Replacements in an antibody Fv modeled against an OmpR family regulator

The target was a DNA-binding response regulator of the OmpR family from Actinomycetes, possibly a single domain of it.

Target sequence: MRALLRRHDDGPPTLDLGERWLDVAGRRVVGGAEGPVELSGRECQLLHLFASHPRHVLTRDELRRRVFEDADSPGAVDTYVYYLRRKLGRGVVRTVRGLGYQMGSA

Starting Fv, numbered sequentially along each chain: VH: QVQLVETGGGLVQPGGSLRLSCEASEITFSDYWMTWVRQAPGKGLEWVSLIPPSGNSYLSDSLKGRFTVSRDNSKNTMNLEMNSLRAGDTAVYYCARVEIEDDYYIDVWGQGTTVTVSS VL: AIQLTQSPSSLSASVGDRVTITCQATHDTGYEVNWYQQKPGKAPKLLIYDTDRLHTGVPSRFSGSGFGTTFTFTISSLQPEDIATYFCHQIDPDPSIFGPGTKVEIK

In silico complex, binder last:
């Protein structure tokens, strides 16, 4: 019972990425051999969306509307997918040719 | 027609420094990712750096600490600062434009500028 | 990190021959392989992106195929102007990685 109080509030403090976990509040990926990987706010928001819908293919338009609604830059979705892949490895997000992106394994 | 022009190449002694510049013509430079790619005489292509519109650059691991890439979107320029140059840095240096919207590819290349490191 | 190899490293063929170059990646790349042509003394030029998509103005004798770790570049009927070195290319997430190149000559 006392252990459950740390996780009582609004759901899990971490999301399973496969081999690692996303700490949403801390904006970091934890559980890897090289220690925590710090994420920017947008990187964390994007990865959170993928990890919350792991079997869904998210189109570029859906991703833009849900994560980058304020963004002016063209290609913002592809840019932040590249940032995630640089930080977490290519396999963290899968490209679905002609449609968009899907959660991979991290 | 988009053109990329590199300048700043030349002969330099080992341990020396050079600053390469790339000027883009007629485009919305601030919208594009840019890259430096080099080619040693008779060798293949080697990636040097990648710099998004935001300016948060990525450098080849072997060049970190010696090279710095930057861009000035208001002047349509990208720069490569090269320090502690070695014979192995002798190459033609290309600046190039990266398209990322569907997939990553290099669609426009400059003609290159030659850096020669020798005593 | 992803490494790319190409085979053969060089080849000679006659005008009109079919030429095939293979690119191998150490890790699954999906469709994310590009092909560049570099003629002697010139800058590289994009021919094919995303495995099989021809860049604007590229002749239809050039084609690509593959998925995952193995990719093929084909010139259906070699022309004299196709003398060049051909590079496969993988961007992301490690720095942009080029294959070592394949030199194509006319015999």
């Amino acid at each position: 019972m006392r252990a459950l109080l740390r996780r009582h509030d609004d759901g899990p403090p971490t999301l399973d990425l496969g081999e690692r976990w996303l700490d949403v509040a801390g904006r970091r990926v934890v559980g890897g051999a090289e220690g925590p990987v710090e994420l920017s706010g947008r990187e964390c928001q994007l990865l959170h969306l993928f990890a919350s819908h792991p079997r869904h293919v998210l189109t570029r338009d859906e991703l833009r509307r849900r994560v980058f609604e304020d963004a002016d830059s063209p290609g913002a979705v592809d840019t932040y997918v590249y940032y995630l892949r640089r930080k977490l490895g290519r396999g963290v997000v899968r490209t679905v040719r002609g449609l968009g992106y899907q959660m991979g394994s991290a | 027609q988009v053109q990329l022009v590199e300048t700043g190449g030349g002969l330099v002694q080992p341990g020396g420094s050079l600053r390469l510049s790339c000027e883009a013509s007629e485009i919305t430079f601030s919208d594009y990712w840019m890259t430096w790619v080099r080619q040693a005489p008779g060798k293949g292509l080697e990636w040097v750096s990648l710099i998004p519109p935001s300016g948060n650059s990525y450098l080849s691991d072997s060049l970190k600490g010696r090279f710095t890439v930057s861009r000035d979107n208001s002047k349509n320029t990208m720069n490569l600062e090269m320090n502690s140059l070695r014979a192995g840095d002798t190459a033609v240096y290309y600046c190039a434009r990266v398209e990322i919207e569907d997939d990553y590819y290099i669609d426009v290349w400059g003609q290159g500028t030659t850096v020669t490191v020798s005593s | 990190a992803i490494q790319l190899t190409q085979s053969p490293s060089s080849l000679s063929a006659s005008v009109g021959d079919r030429v095939t170059i293979t690119c191998q990646a150490t890790h699954d790349t999906g469709y994310e392989v590009n092909w560049y042509q570099q003629k002697p003394g010139k800058a590289p030029k994009l021919l094919i992106y995303d495995t099989d998509r021809l860049h604007t103005g590229v002749p239809s004798r050039f084609s690509g195929s593959g998925f995952g770790t193995t990719f093929t570049f084909t010139i259906s009927s070699l022309q004299p102007e196709d003398i060049a070195t051909y590079f496969c290319h993988q961007i992301d997430p490690d720095p942009s990685i080029f294959g070592p190149g394949t030199k194509v000559e006319i015999k």

The structures here were modeled rather than measured, so every effect on binding should be read as a prediction.

Mutant 1. Heavy-chain W33→F, Y58→F and I100→V were made together, and computed binding went up sharply. In CDR-H1, W33 had hydrogen-bonded to target T79 and lain against T79, Y82 and Y83 on the same helix. The smaller F33 gave up that bond and sat against target D78, T79 and Y82. In CDR-H2, F58 kept the tyrosine's contacts with target Y82 and R86 and added Y83, while V100 in CDR-H3 withdrew from target T79. The Fv resettled, bringing heavy-chain P52, P53 and S54 onto target T79, G75 and Y83, respectively. Trimming these side chains may have let CDR-H2 approach more closely, though no single replacement could yet be credited. This became the best design so far.

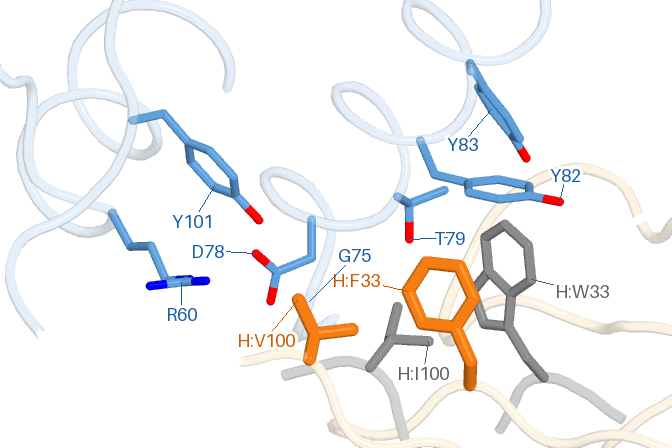
Heavy-chain W33→F and I100→V near target D78, T79, Y82 and Y83, with old side chains in gray, new ones in orange and target residues in blue. Throughout, dashed lines are the polar contacts of just the one model drawn; a bond that most other predictions lack is treated as absent in the text.

Mutant 2. Heavy-chain F33→W, a lone reversion, was disfavored by the calculation. Tryptophan recovered its hydrogen bond to target T79 but lost touch with D78. The Fv moved, regaining CDR-H3 hydrogen bonds to target R60 and D78 while the new contacts of heavy-chain P52, P53 and S54 disappeared. The larger ring apparently cost more in CDR-H2 fit than those bonds returned, so F33 stayed.

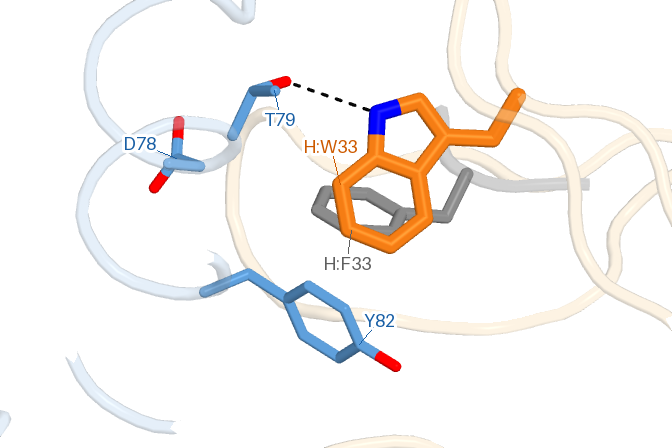
Heavy-chain F33→W beside target D78, T79 and Y82.

Mutant 3. Heavy-chain G55→H and D102→W, with light-chain Y31→W and I91→M, came out behind in the prediction. Heavy-chain D102 had formed a salt bridge with target R97 and backbone hydrogen bonds with R90 and T95. Tryptophan exchanged these for contact with target R60 and G98 through G100. Light-chain W31 lay against target R97 instead of R90, light-chain M91 only grazed target Y82, and heavy-chain H55 found no lasting partner. Losing an acid beside an arginine may have contributed, but the whole Fv also moved. None was kept.

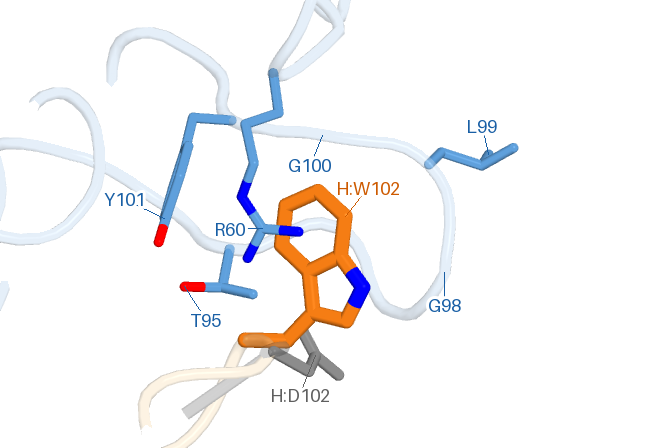
Heavy-chain D102→W near target R60, T95 and G98 through Y101, with the earlier binder overlaid on the new pose.

Mutant 4. With heavy-chain F33→W, S54→F, F58→Y and V100→I, computed binding fell steeply. This restored the starting residues and put a bulky ring at 54, where serine had made a backbone hydrogen bond to target Y83. F54 hardly reached that tyrosine, and Y58 lost it. The proline contacts of CDR-H2 vanished again as the Fv shifted, and new salt bridges from light-chain E32 to target R85 and R90 evidently did not compensate. Mutant 1 remained the best design so far.

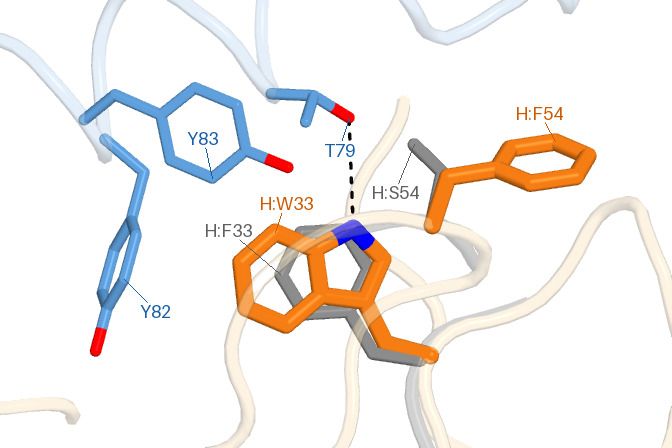
Heavy-chain F33→W and S54→F with target T79, Y82 and Y83, the earlier binder superposed on the new pose.

Mutant 5. Light-chain E32→K left computed binding essentially unchanged. Neither residue held a steady contact with the target from this CDR-L1 position, which probably explained why a charge reversal was tolerated. Nearby, target R86 exchanged light-chain P95 for light-chain P93 and D94 as partners. The replacement was not adopted.

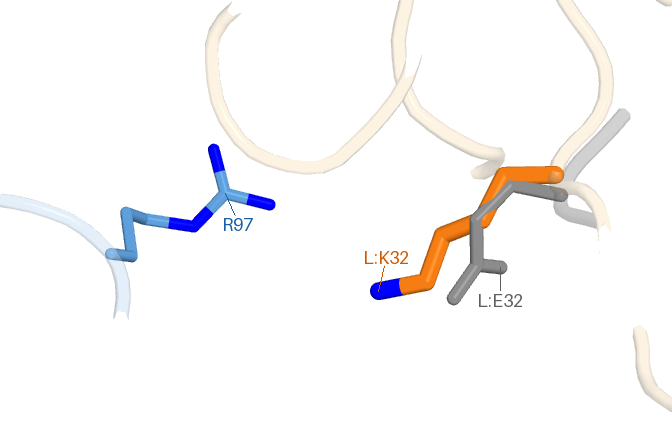
Light-chain E32→K, shown with target R97.

Mutant 6. The calculation disfavored heavy-chain P52→G, S54→D, F58→Y and V100→I in combination. Glycine removed the proline ring that had rested on target T79, and heavy-chain P53 left target G75 as the Fv shifted. D54 lay against target Y83 and hydrogen-bonded to it, Y58 retained the phenylalanine's partners, and I100 reached target D78 and T79. A more flexible CDR-H2 could have offset these contacts, but the effects were not separable and the set was dropped.

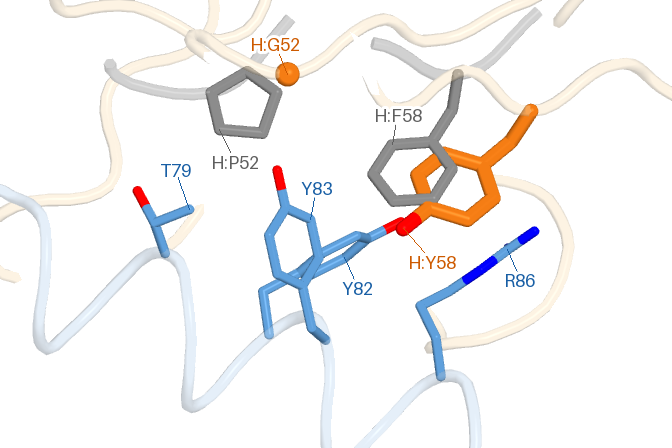
Heavy-chain F58→Y and P52→G alongside target T79, Y82, Y83 and R86.

Mutant 7. Heavy-chain F33→R, P52→F and D102→Y came out far behind in the prediction. The Fv could not be placed reliably, so no new contacts could be read. The replacements had removed the rings lying against target T79 and an acid paired with target R97. Adding arginine against an already arginine-rich face was another plausible liability. All were discarded.

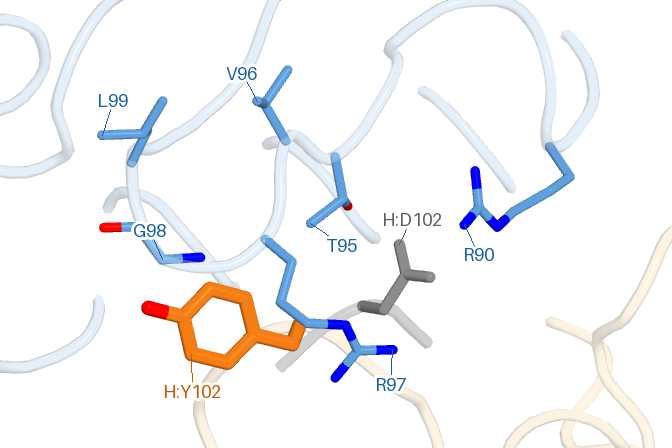
Heavy-chain D102→Y near target R90, T95 and R97, with the mutant laid onto the earlier design's pose.

Mutant 8. Computed binding went down with heavy-chain F58→Y, V100→I and E101→G plus light-chain T51→A. Y58 lost target Y83, I100 leaned on target D78, and G101 gave up the glutamate's salt bridge to target R97. Light-chain position 51 had no steady target contact either way. Heavy-chain P52 and P53 again left the target, suggesting that their fit was sensitive to changes elsewhere. Nothing was carried forward.

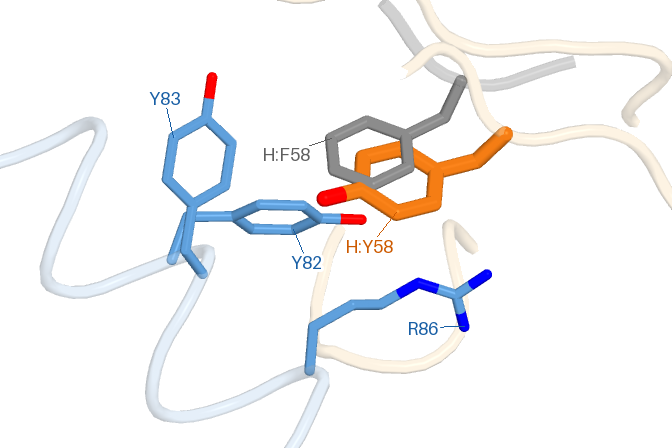
Heavy-chain F58→Y next to target Y82, Y83 and R86.

Mutant 9. Heavy-chain L50→I and P53→I, together with light-chain P95→D, were disfavored in the prediction. Leucine had rested against target Y82, whereas isoleucine, which branches nearer the backbone, only brushed it. I53 preserved the contact with target G75. Light-chain D95 lost the proline's contact with target R86 and formed no salt bridge in its place, so a nearby opposite charge did not guarantee pairing. Poorer coverage of target Y82 may have mattered, and these replacements were set aside.

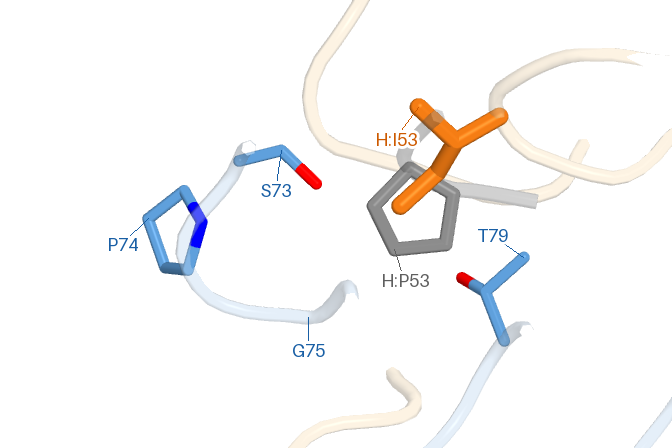
Heavy-chain P53→I beside target S73, P74, G75 and T79.

Mutant 10. Heavy-chain N56→Q and F58→Y with light-chain I91→F lowered computed binding. The longer Q56 lost the asparagine's backbone hydrogen bond to target Y83, and Y58 also slipped off that ring. Light-chain F91 met target Y82 as isoleucine had. The Fv shifted and heavy-chain P52 and P53 lost their partners, again pointing to a disturbed CDR-H2 fit. Mutant 1 was retained.

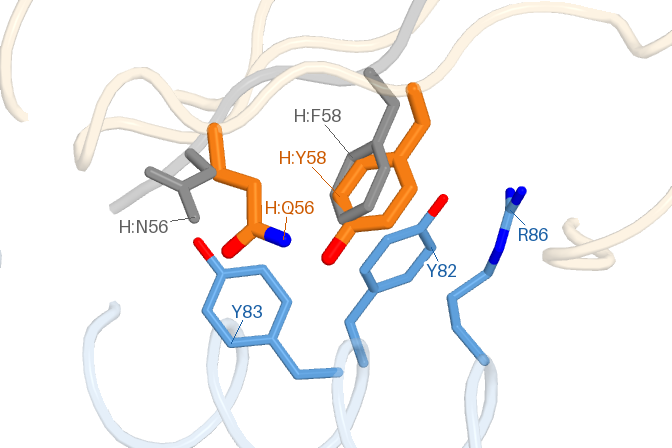
Heavy-chain F58→Y and N56→Q facing target Y82, Y83 and R86.

Mutant 11. Heavy-chain S54→D alone was favored by the calculation. In place of serine's backbone hydrogen bond, aspartate both hydrogen-bonded to target Y83 and lay against it. A carboxylate is a good acceptor for a tyrosine hydroxyl, which may have outweighed the loss of the backbone bond from heavy-chain N56 and of light-chain P95's contact with target R86. The result suggested that D54 had not been the liability in mutant 6. This became the best design so far.

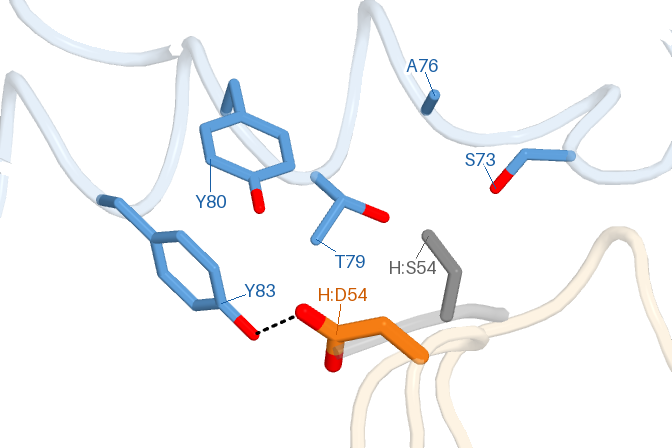
Heavy-chain S54→D among target S73, A76, T79, Y80 and Y83.

Mutant 12. Light-chain D50→N came out level with the best design so far in the prediction. The neutral amide in CDR-L2 lost the salt bridge to target R97 and scarcely touched it. That pairing apparently contributed little on balance, as is common for salt bridges at protein surfaces. Mutant 11 was kept.

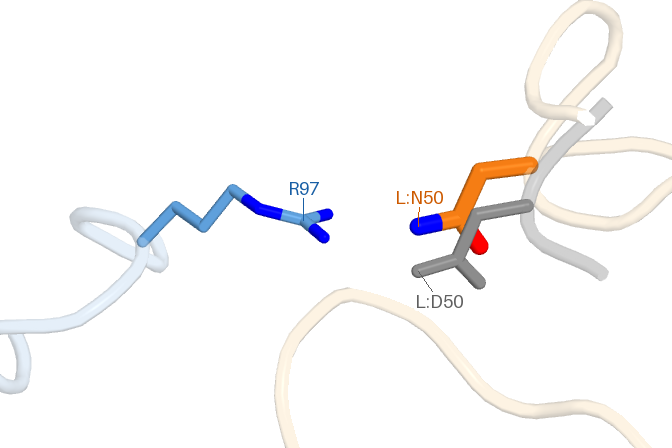
Light-chain D50→N and target R97.

Mutant 13. Heavy-chain P53→D, F58→K and V100→F with light-chain R53→K were strongly disfavored by the calculation. No dependable arrangement of the complex emerged. Lysine had replaced the ring lying against target Y82, Y83 and R86, possibly bringing like charges together, and phenylalanine may have been too large beside target D78. These remained guesses, and the mutant was dropped.

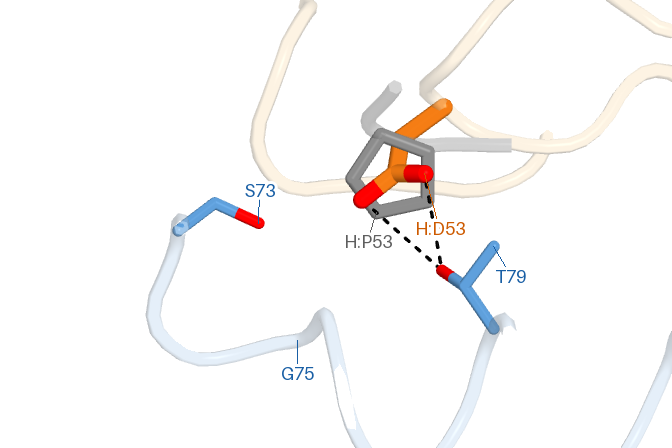
Heavy-chain P53→D near target S73, G75 and T79.

Mutant 14. Heavy-chain E101→K with light-chain E32→K, D50→N and T51→N came out ahead in the prediction. Heavy-chain E101 had by then only skimmed target R60 and T95, whereas K101 lay along R60 and made a backbone hydrogen bond to it. That contact relied on backbone and packing rather than charge pairing. Light-chain N50 and N51 had no steady target partner, and light-chain K32 sat near the like-charged target R90. Since E32→K and D50→N had each been neutral earlier, K101 was the likeliest contributor, though it was not tested alone. All four were carried forward.

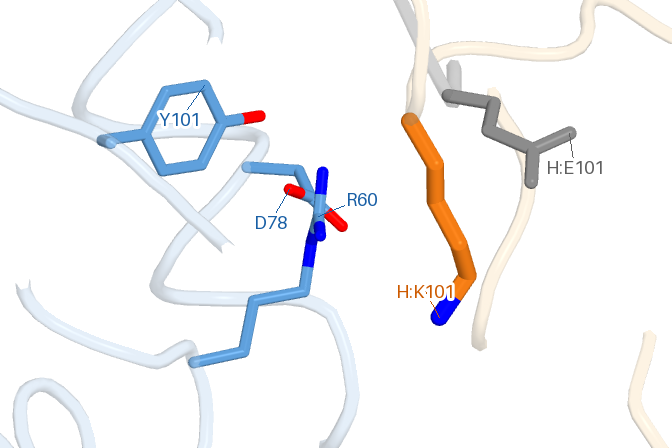
Heavy-chain E101→K with target R60, D78 and Y101.

Mutant 15. For heavy-chain D31→T, D54→Y and F58→L with light-chain Y49→L, computed binding went down. Heavy-chain Y54 spread onto target S73, A76 and Y80 but held Y83 only through a backbone hydrogen bond. Heavy-chain L58 no longer reached target Y83, and heavy-chain N56 lost its hydrogen bond to it. The other two positions were marginal before and after. Broader contact seemingly did not repay a looser hold on target Y83, and mutant 14 remained the best design so far.

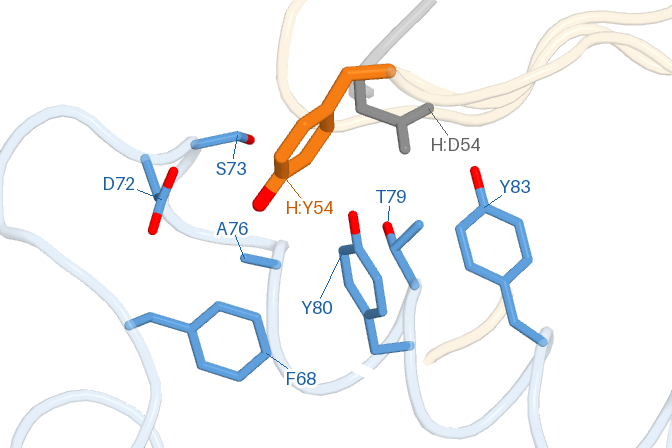
Heavy-chain D54→Y surrounded by target S73, A76, T79, Y80 and Y83.

Mutant 16. Heavy-chain F58→Y, V100→I and K101→E fell far behind in the prediction. E101 traded the lysine's hold on target R60 for a salt bridge to R97, while Y58 and I100 kept the same partners as their predecessors. The result agreed with a role for K101, but the contacts did not explain so large a drop. The reversions were not kept.

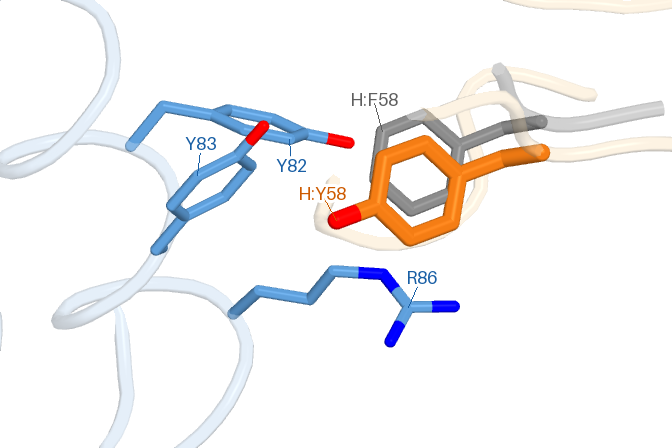
Heavy-chain F58→Y against target Y82, Y83 and R86.

Mutant 14 was the best design overall, with a confidently modeled interface and computed binding far above the start. It carried heavy-chain W33→F, S54→D, Y58→F, I100→V and E101→K, and light-chain E32→K, D50→N and T51→N.

Final Fv: VH: QVQLVETGGGLVQPGGSLRLSCEASEITFSDYFMTWVRQAPGKGLEWVSLIPPDGNSFLSDSLKGRFTVSRDNSKNTMNLEMNSLRAGDTAVYYCARVEVKDDYYIDVWGQGTTVTVSS VL: AIQLTQSPSSLSASVGDRVTITCQATHDTGYKVNWYQQKPGKAPKLLIYNNDRLHTGVPSRFSGSGFGTTFTFTISSLQPEDIATYFCHQIDPDPSIFGPGTKVEIK

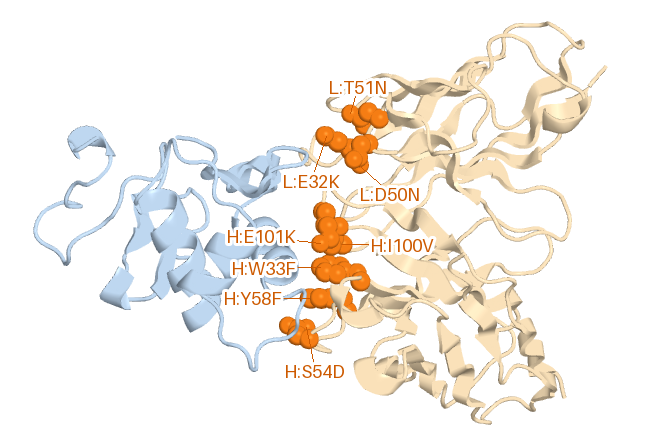
The final complex, with the target in pale blue, the binder in pale orange and side chains that differ from the start as orange spheres.

The predictions favored a close heavy-chain fit against the target helix bearing T79, Y82, Y83 and R86. The clearest preferences, each isolated by a single replacement, were phenylalanine over tryptophan at heavy-chain 33 and aspartate over serine at heavy-chain 54, beside target Y83. Evidence from combined replacements supported heavy-chain L50 against target Y82, P52 against T79, N56 against Y83, F58 across both tyrosines and R86, and a compact V100 at target D78. In CDR-H3, the favored design laid K101 along target R60 and paired the acids D102 and D103 with target R97 and R90. Charge at light-chain 32 and 50 mattered little when changed singly. The calculations argued against extra bulk at heavy-chain 33 and, less directly, against large rings at heavy-chain 54, 100 or 102, positive charge at heavy-chain 33 or 58, and pursuing salt bridges at the expense of the CDR-H2 fit.